The target is an AlpA family transcriptional regulator from Streptomyces.

Target sequence: MTTPHGRDGRPLVTTDLAAYSLGMTPKRFRDWARRRHLTPAGSRPNPARGQALALWDLADITDATQDKTPAGEQTPTHAA

Starting antibody Fv, with heavy and light chains each numbered sequentially: VH: EVQLVESGGGLIQPGGSLRLSCAASGFNFSNFAMSWVRQAPGKGLEWVSVIDYDGTTYYADSVKGRFTISRDNSKNTLYLQMSSLRAEDTAVYYCARFVDLGFDYWGQGTMVTVSS VL: DIQMTQSPFTLSASVGDRVTITCRASQSIDDYLNWYQQKPGKAPKLLIYAADSLESGVPSRFSGSESGTDFTLTISSLQPEDFATYYCQQDYDSPLTFGQGTKVEIK

This is the structural model for those sequences.
């Protein structure tokens, strides 16, 4: 049992998958997360490159999209 | 608060073996990749090894075949087993947490001296 | 392997000076470049990741930029606590590699 899981039992997801789920590029997702003070819940090396991949808790992402952000912020449906 | 504490350094003769430990606290250790980075006295930083959360390992060419990184997630502990030690392995060895934000937390380091 | 070449090796400066340290990658590394500060007898501290993003708690006088394979760390107004050695590091490809360091000394 070594698969990392978030606080609601779902597997942690990579930045690419988190960004895709919000209709963002990975770079936009990192900026979005940083502005919301969201931090990675895990990490792993990228076997193709050597860089680490941040892993995110889907529950943290959900909370960040639903938190007390004032009216007007819209989750993008696809990257521009 | 994230803390990383290395131990196990010391003086060893060339060809000898030594095991370093790194005790982790303040985060979910089992979810993170962990790394060893070393620094020879008066020199720069050199990456040594990284281990994934699932135990997959990666090594610098300079240590491949002589060093083994491992982890015990039940003890929140990272290890570096060093063997066939050489004078050029003399360094402070740091335990570091590895994320796509670089090495964001480091321990205090433990000194390994390889000398006759 | 990706070589990271820092310049200068040593830099003398006074409090209040604008300090610039350069790091060149031997090949394209996108923005996978980090900067660390290290004081004598201490572990390195992450300052900047992804070429230009400040780590939490790092003063705004620190900034990073990139142009092609050239990366720059700038301290806009040097403070007494900034006298340290600075390292760049790429995490684009294995093996992970550091620059050789730039020591910033008091003039």

Every structure and binding outcome here comes from computation rather than experiment.

Trial 1 combines heavy D52→Y and heavy Y58→F in CDR-H2. Heavy D52 forms a salt bridge with target R44, and both original residues rest against target P45. If these substitutions are introduced, binding is predicted to weaken. The variant has no reliable modelled pose. Losing the charge pair is a plausible cause, but the two changes cannot be separated. The starting design remains the baseline.

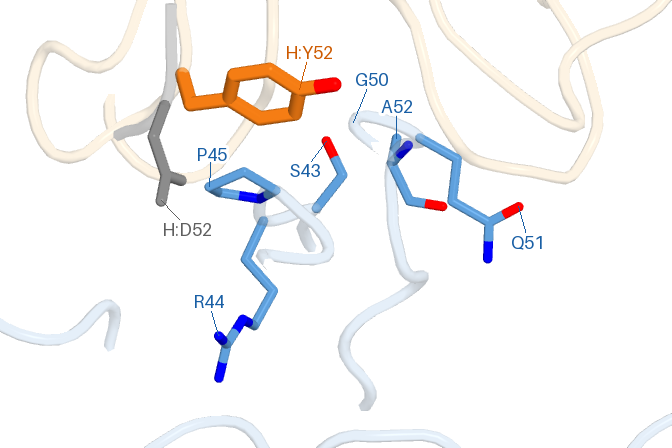
Heavy D52→Y near target R44 and P45, with the old side chain in gray, the new one in orange and target residues in blue. The close-ups each come from a single predicted structure, whose polar contacts are dashed; the discussion ignores those that don't recur across predictions.

Trial 2 makes heavy Y53→A alone. The tyrosine lies against target P4, R44 and L55 and hydrogen bonds to R44. This variant is predicted to be a weaker binder than the baseline. Its placement is uncertain, but a methyl group probably cannot cover the surface that an aromatic ring does.

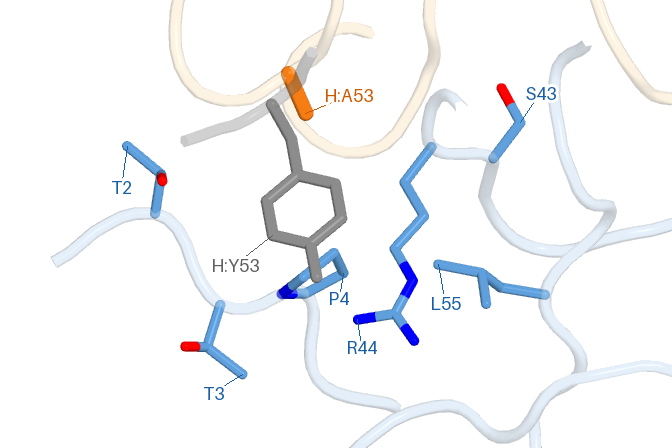
Heavy Y53→A beside target P4, R44 and L55.

Trial 3 pairs heavy D54→N with light D91→L. The first aspartate forms a salt bridge with target R44, and the second touches target Q51. Predicted affinity decreases relative to the baseline. No dependable pose emerges, so either the neutralized charge or a nonpolar leucine beside a polar glutamine could be responsible.

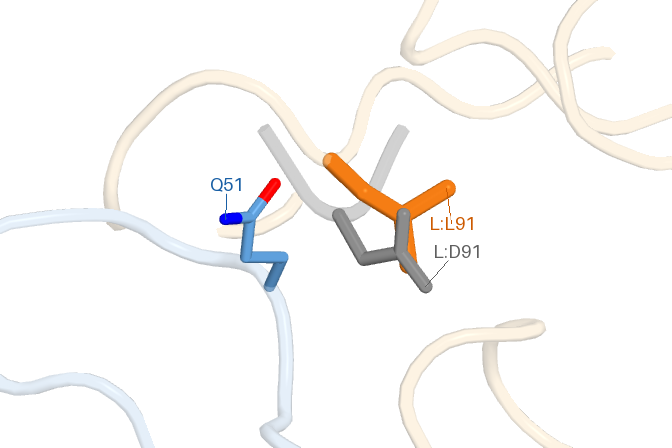
Light D91→L next to target Q51.

Trial 4 introduces heavy A33→T and heavy D100→I. Heavy A33 hydrogen bonds through its backbone to target S43 and touches R44 and P45. Heavy D100, in CDR-H3, pairs with target R30 and contacts L53 and A54. The binder bearing both is expected to stick less well than the baseline. It cannot be placed with confidence, leaving the cause open.

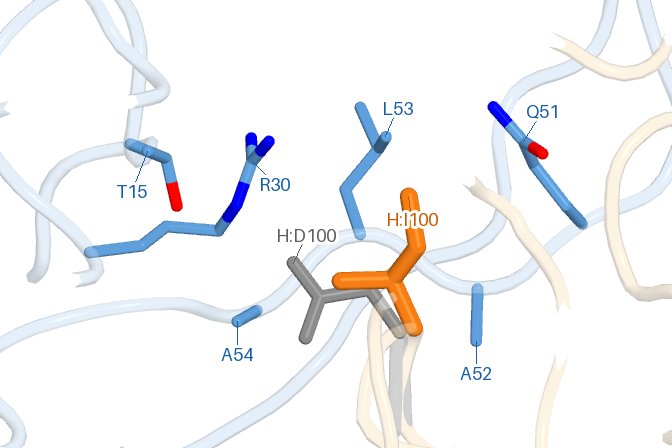
Heavy D100→I among target R30, L53 and A54.

Trial 5 tries heavy D100→S, replacing that same partner of target R30, with light D93→R, at a position that only grazes target R49 and G50. The variant's computed binding parallels the baseline, which stays unchanged. Serine keeps the contacts with target L53 and A54, and the arginine remains peripheral. The salt bridge to R30 thus looks dispensable, unless the two changes offset each other.

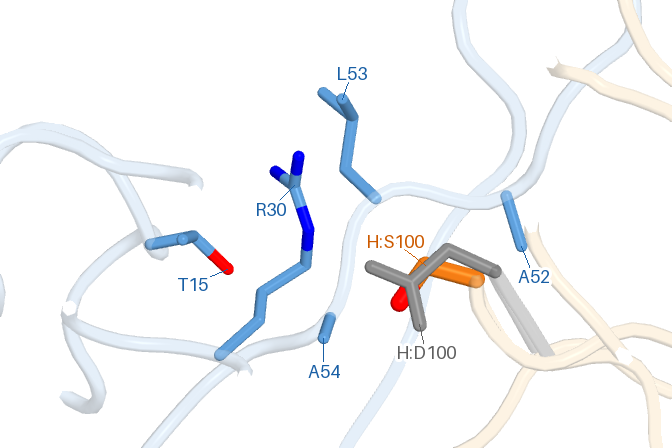
Heavy D100→S with target R30, L53 and A54.

Trial 6 makes heavy D100→W alone, again replacing the aspartate beside target R30, L53 and A54. With this substitution, binding is predicted to improve. The tryptophan spreads across target R30, P40, Q51, A54 and W56, and its backbone hydrogen bonds to Q51. Hydrogen bonds also appear from heavy N31 and light Y92 to the target backbone. Broad packing by the indole seems worth more than the charge pair. This design becomes the baseline.

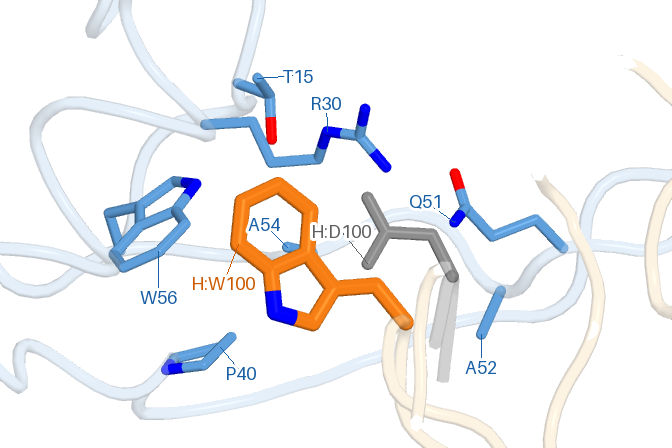
Heavy D100→W among target R30, P40, Q51, A54 and W56.

Trial 7 tests light L96→F in CDR-L3, where leucine sits against target G50. The variant is modelled as a weaker binder than the baseline. Phenylalanine reaches target Q51 as well, but heavy W100 and light D91 lose their backbone hydrogen bonds to that residue. The larger ring probably disturbs the fit of the target loop.

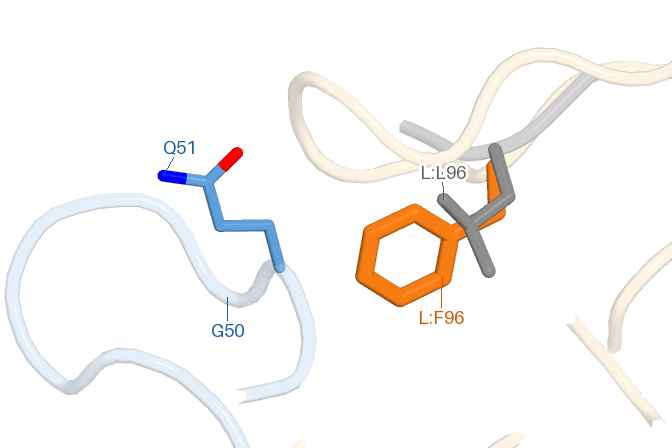
Light L96→F beside target G50 and Q51.

Trial 8 combines heavy W100→H with light Y32→S. The tryptophan covers the patch around target P40 and W56, while the CDR-L1 tyrosine leans on target R49 and Q51. Computed affinity falls below that of the baseline. Histidine no longer reaches target P40, Q51 or W56, and serine only brushes Q51. Reduced aromatic surface at either position could account for the decline.

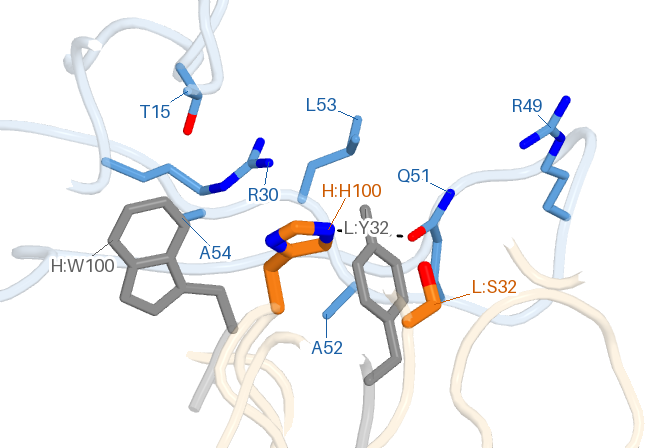
Heavy W100→H and light Y32→S with target R30, R49, Q51 and A54.

Trial 9 makes heavy Y53→N and light Y49→W. Heavy Y53 contacts target P4, R44 and L55, whereas light Y49, in the framework, scarcely reaches target R34. The resulting binder is predicted to stick far worse than the baseline. There is no trustworthy pose to inspect. Removal of the heavy-chain ring echoes trial 2, though the framework change may contribute.

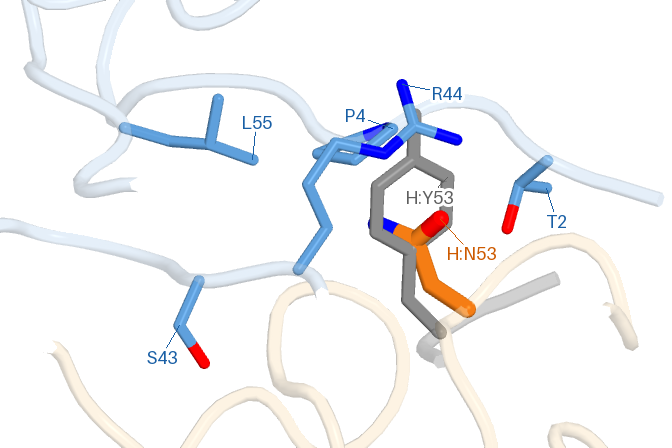
Heavy Y53→N near target P4, R44 and L55.

Trial 10 pairs heavy V50→L with heavy Y53→P. The valine touches target P45, next to the R44 engaged by the tyrosine. In the prediction, this variant greatly underperforms the baseline, and its position on the target is unresolved. Proline removes the aromatic ring and constrains the backbone, while leucine adds bulk, so either might spoil the fit of CDR-H2.

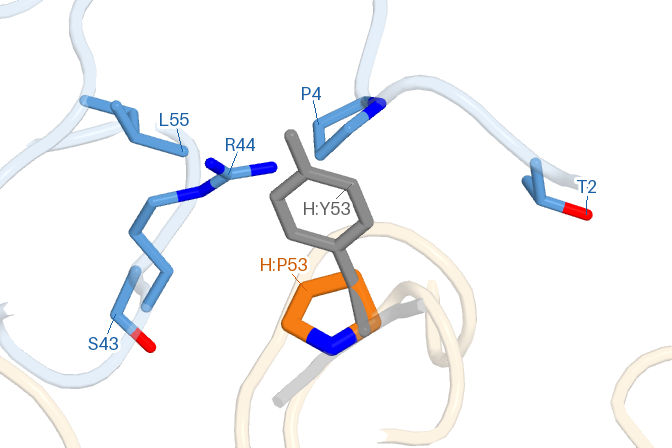
Heavy Y53→P near target P4, R44 and L55.

Trial 11 introduces heavy Y53→W and light D93→E. The tyrosine again starts against target P4, R44 and L55, and the aspartate lies at the fringe of target A48 to G50. If both are replaced, binding is expected to improve. Tryptophan lies along target M1, T2, T3 and P4 and still touches R44, although the hydrogen bond and the L55 contact disappear. Glutamate stays marginal. The larger aromatic face is the likelier explanation, but it is not tested alone. Both substitutions enter the baseline.

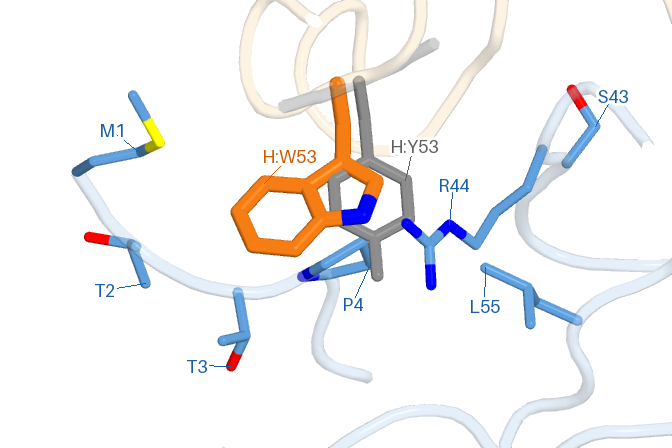
Heavy Y53→W with target M1 to P4, R44 and L55.

Trial 12 tests heavy F98→H. This CDR-H3 phenylalanine contacts target A52 and hydrogen bonds through its backbone to target S43. The variant is predicted to be a much weaker binder than the baseline. Histidine preserves both interactions, and the shifts elsewhere do not readily explain so large a loss. The site may simply disfavor a polar ring.

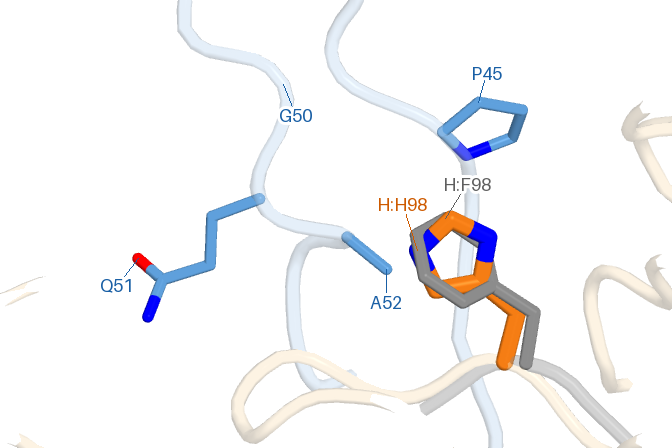
Heavy F98→H among target P45, G50, Q51 and A52.

Trial 13 makes light D91→E. The aspartate nestles against target Q51, with a hydrogen bond joining their backbones. Modelled affinity drops sharply from the baseline. Glutamate still touches Q51 but bonds to the backbone of target A52 instead, and heavy W100 loses its hold on Q51. Since the charge is unchanged, the extra length probably upsets the local geometry.

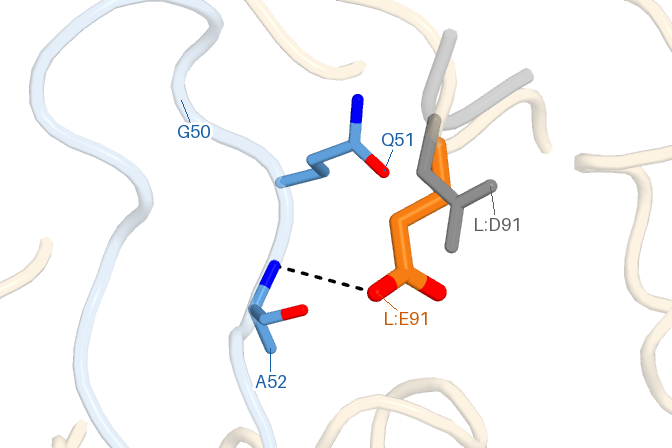
Light D91→E beside target G50, Q51 and A52.

Trial 14 applies heavy W53→Y and heavy W100→D, restoring the starting residues. The tryptophans cover the target's N-terminus and its P40 and W56 patch, respectively. This binder is computed to stick far less well than the baseline. The hydrogen bond to target R44 and the salt bridge to R30 return, but apparently cannot replace the broad packing. Light E93 is still present, so it does not sustain the gains by itself.

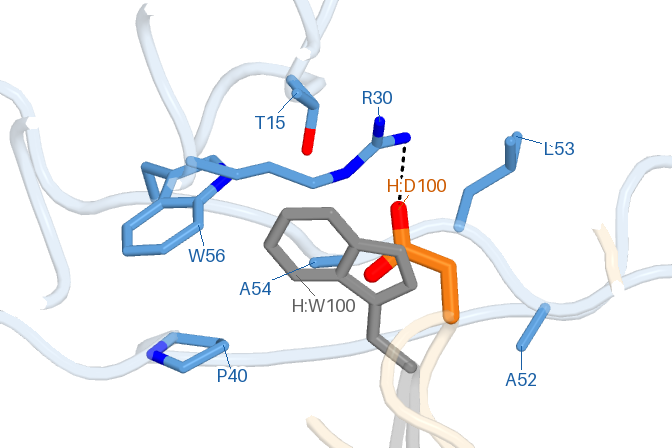
Heavy W100→D with target R30, P40, A54 and W56.

Trial 15 combines heavy A33→H with light S53→D. The alanine sits against target S43 to P45, and the CDR-L2 serine hydrogen bonds to target R34. The variant's predicted binding underperforms the baseline. Histidine adds contacts with target S43 and A52, and aspartate forms a salt bridge with R34. However, heavy F98 and W100 lose their backbone hydrogen bonds to the target. The new interactions may come at the expense of how CDR-H3 is seated.

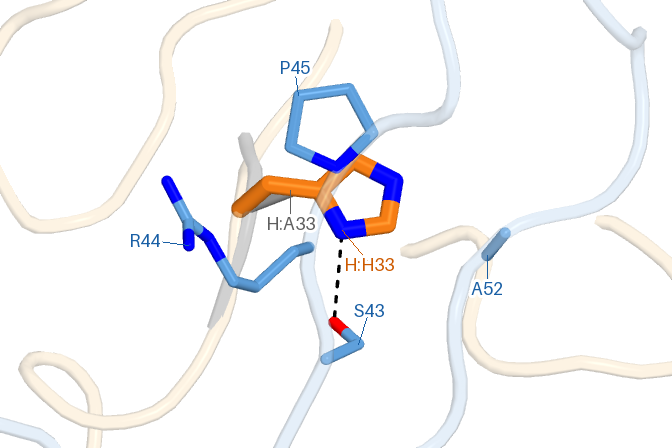
Heavy A33→H among target S43, R44, P45 and A52.

Trial 16 makes heavy D54→S and heavy Y58→I. The aspartate pairs with target R44, and the tyrosine lies against target P45 and P47. With these substitutions, binding is predicted to weaken greatly. Serine only skims target M1, and isoleucine hardly meets P45. Aromatic faces pack well on prolines, so the missing ring, the missing salt bridge or both could be to blame.

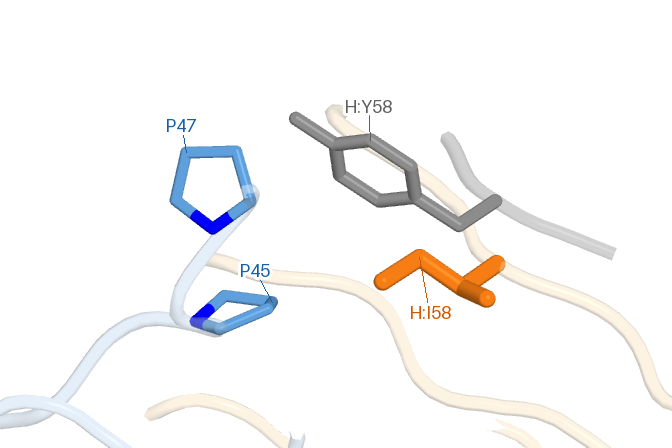
Heavy Y58→I beside target P45 and P47.

Trial 17 pairs heavy V99→T with light S94→W. Both original residues make only glancing contact, the valine with target S43 and A52 and the serine with target R49 and G50. The variant is predicted to be a stronger binder than the baseline. Threonine settles against target S43, while tryptophan covers P45 and hydrogen bonds to the backbone of N46 and R49. Heavy W53 loses contact with target R44, and heavy W100 with R30. Filling loosely occupied space probably outweighs those losses, though neither substitution can be credited alone. Both are kept.

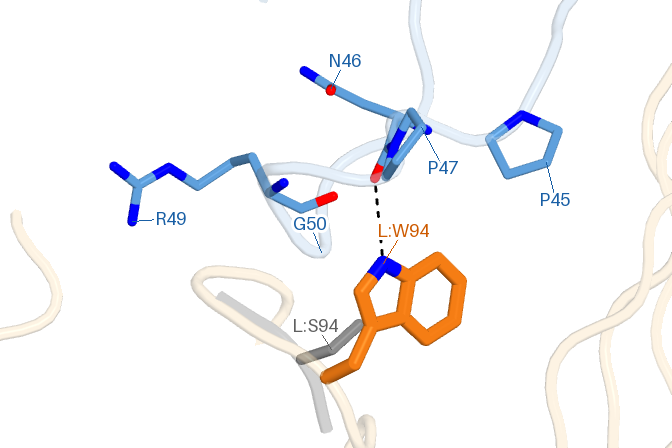
Light S94→W with target P45, N46, P47, R49 and G50.

This last variant is the best design overall, carrying heavy Y53→W, V99→T and D100→W with light D93→E and S94→W. It is predicted to bind far better than the starting design, and its interface is modelled with confidence.

Final sequence: VH: EVQLVESGGGLIQPGGSLRLSCAASGFNFSNFAMSWVRQAPGKGLEWVSVIDWDGTTYYADSVKGRFTISRDNSKNTLYLQMSSLRAEDTAVYYCARFTWLGFDYWGQGTMVTVSS VL: DIQMTQSPFTLSASVGDRVTITCRASQSIDDYLNWYQQKPGKAPKLLIYAADSLESGVPSRFSGSESGTDFTLTISSLQPEDFATYYCQQDYEWPLTFGQGTKVEIK

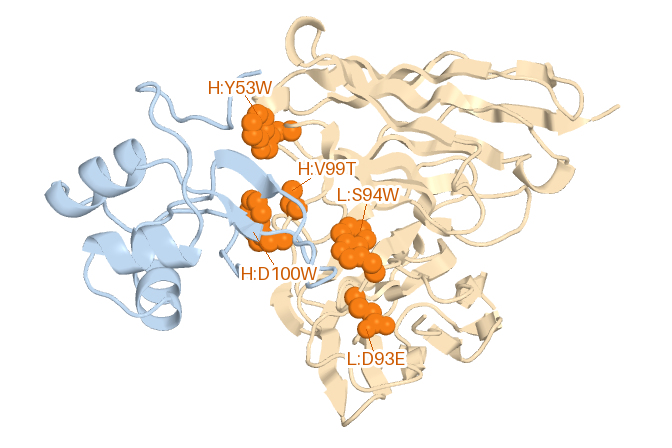
The whole final complex, with the target in pale blue, the binder in pale orange and side chains that differ from the start as orange spheres.

The predictions favor a binder that holds the target's strand and loop from A41 to A54 through backbone hydrogen bonds and surrounds them with aromatic surface. Heavy N31, A33 and F98 bond to target S43, while light D91, light Y92 and heavy W100 secure the stretch from target R49 to Q51. Heavy D52 supplies a negative charge for target R44. Heavy D54 does so in earlier models but not the final one, and neither acid is tested alone.

Tryptophan is favored at heavy 100, where it ends up against target P40, S43, A54, H78 and A79. With evidence from paired substitutions, it is also favored at heavy 53, along the target's N-terminus, and at light 94, over target P45, accompanied by threonine at heavy 99. The preferred designs keep phenylalanine at heavy 98 and tyrosines at heavy 58 and light 32, while light 93 makes little contact.

The changes to avoid, by these predictions, are removing the aromatic ring at heavy 53, putting a polar ring at heavy 98, and enlarging light D91, light L96 or, less certainly, heavy A33. Added bulk appears useful where it reaches uncovered target surface and costly where it disrupts the backbone hydrogen bonds around target S43 and Q51.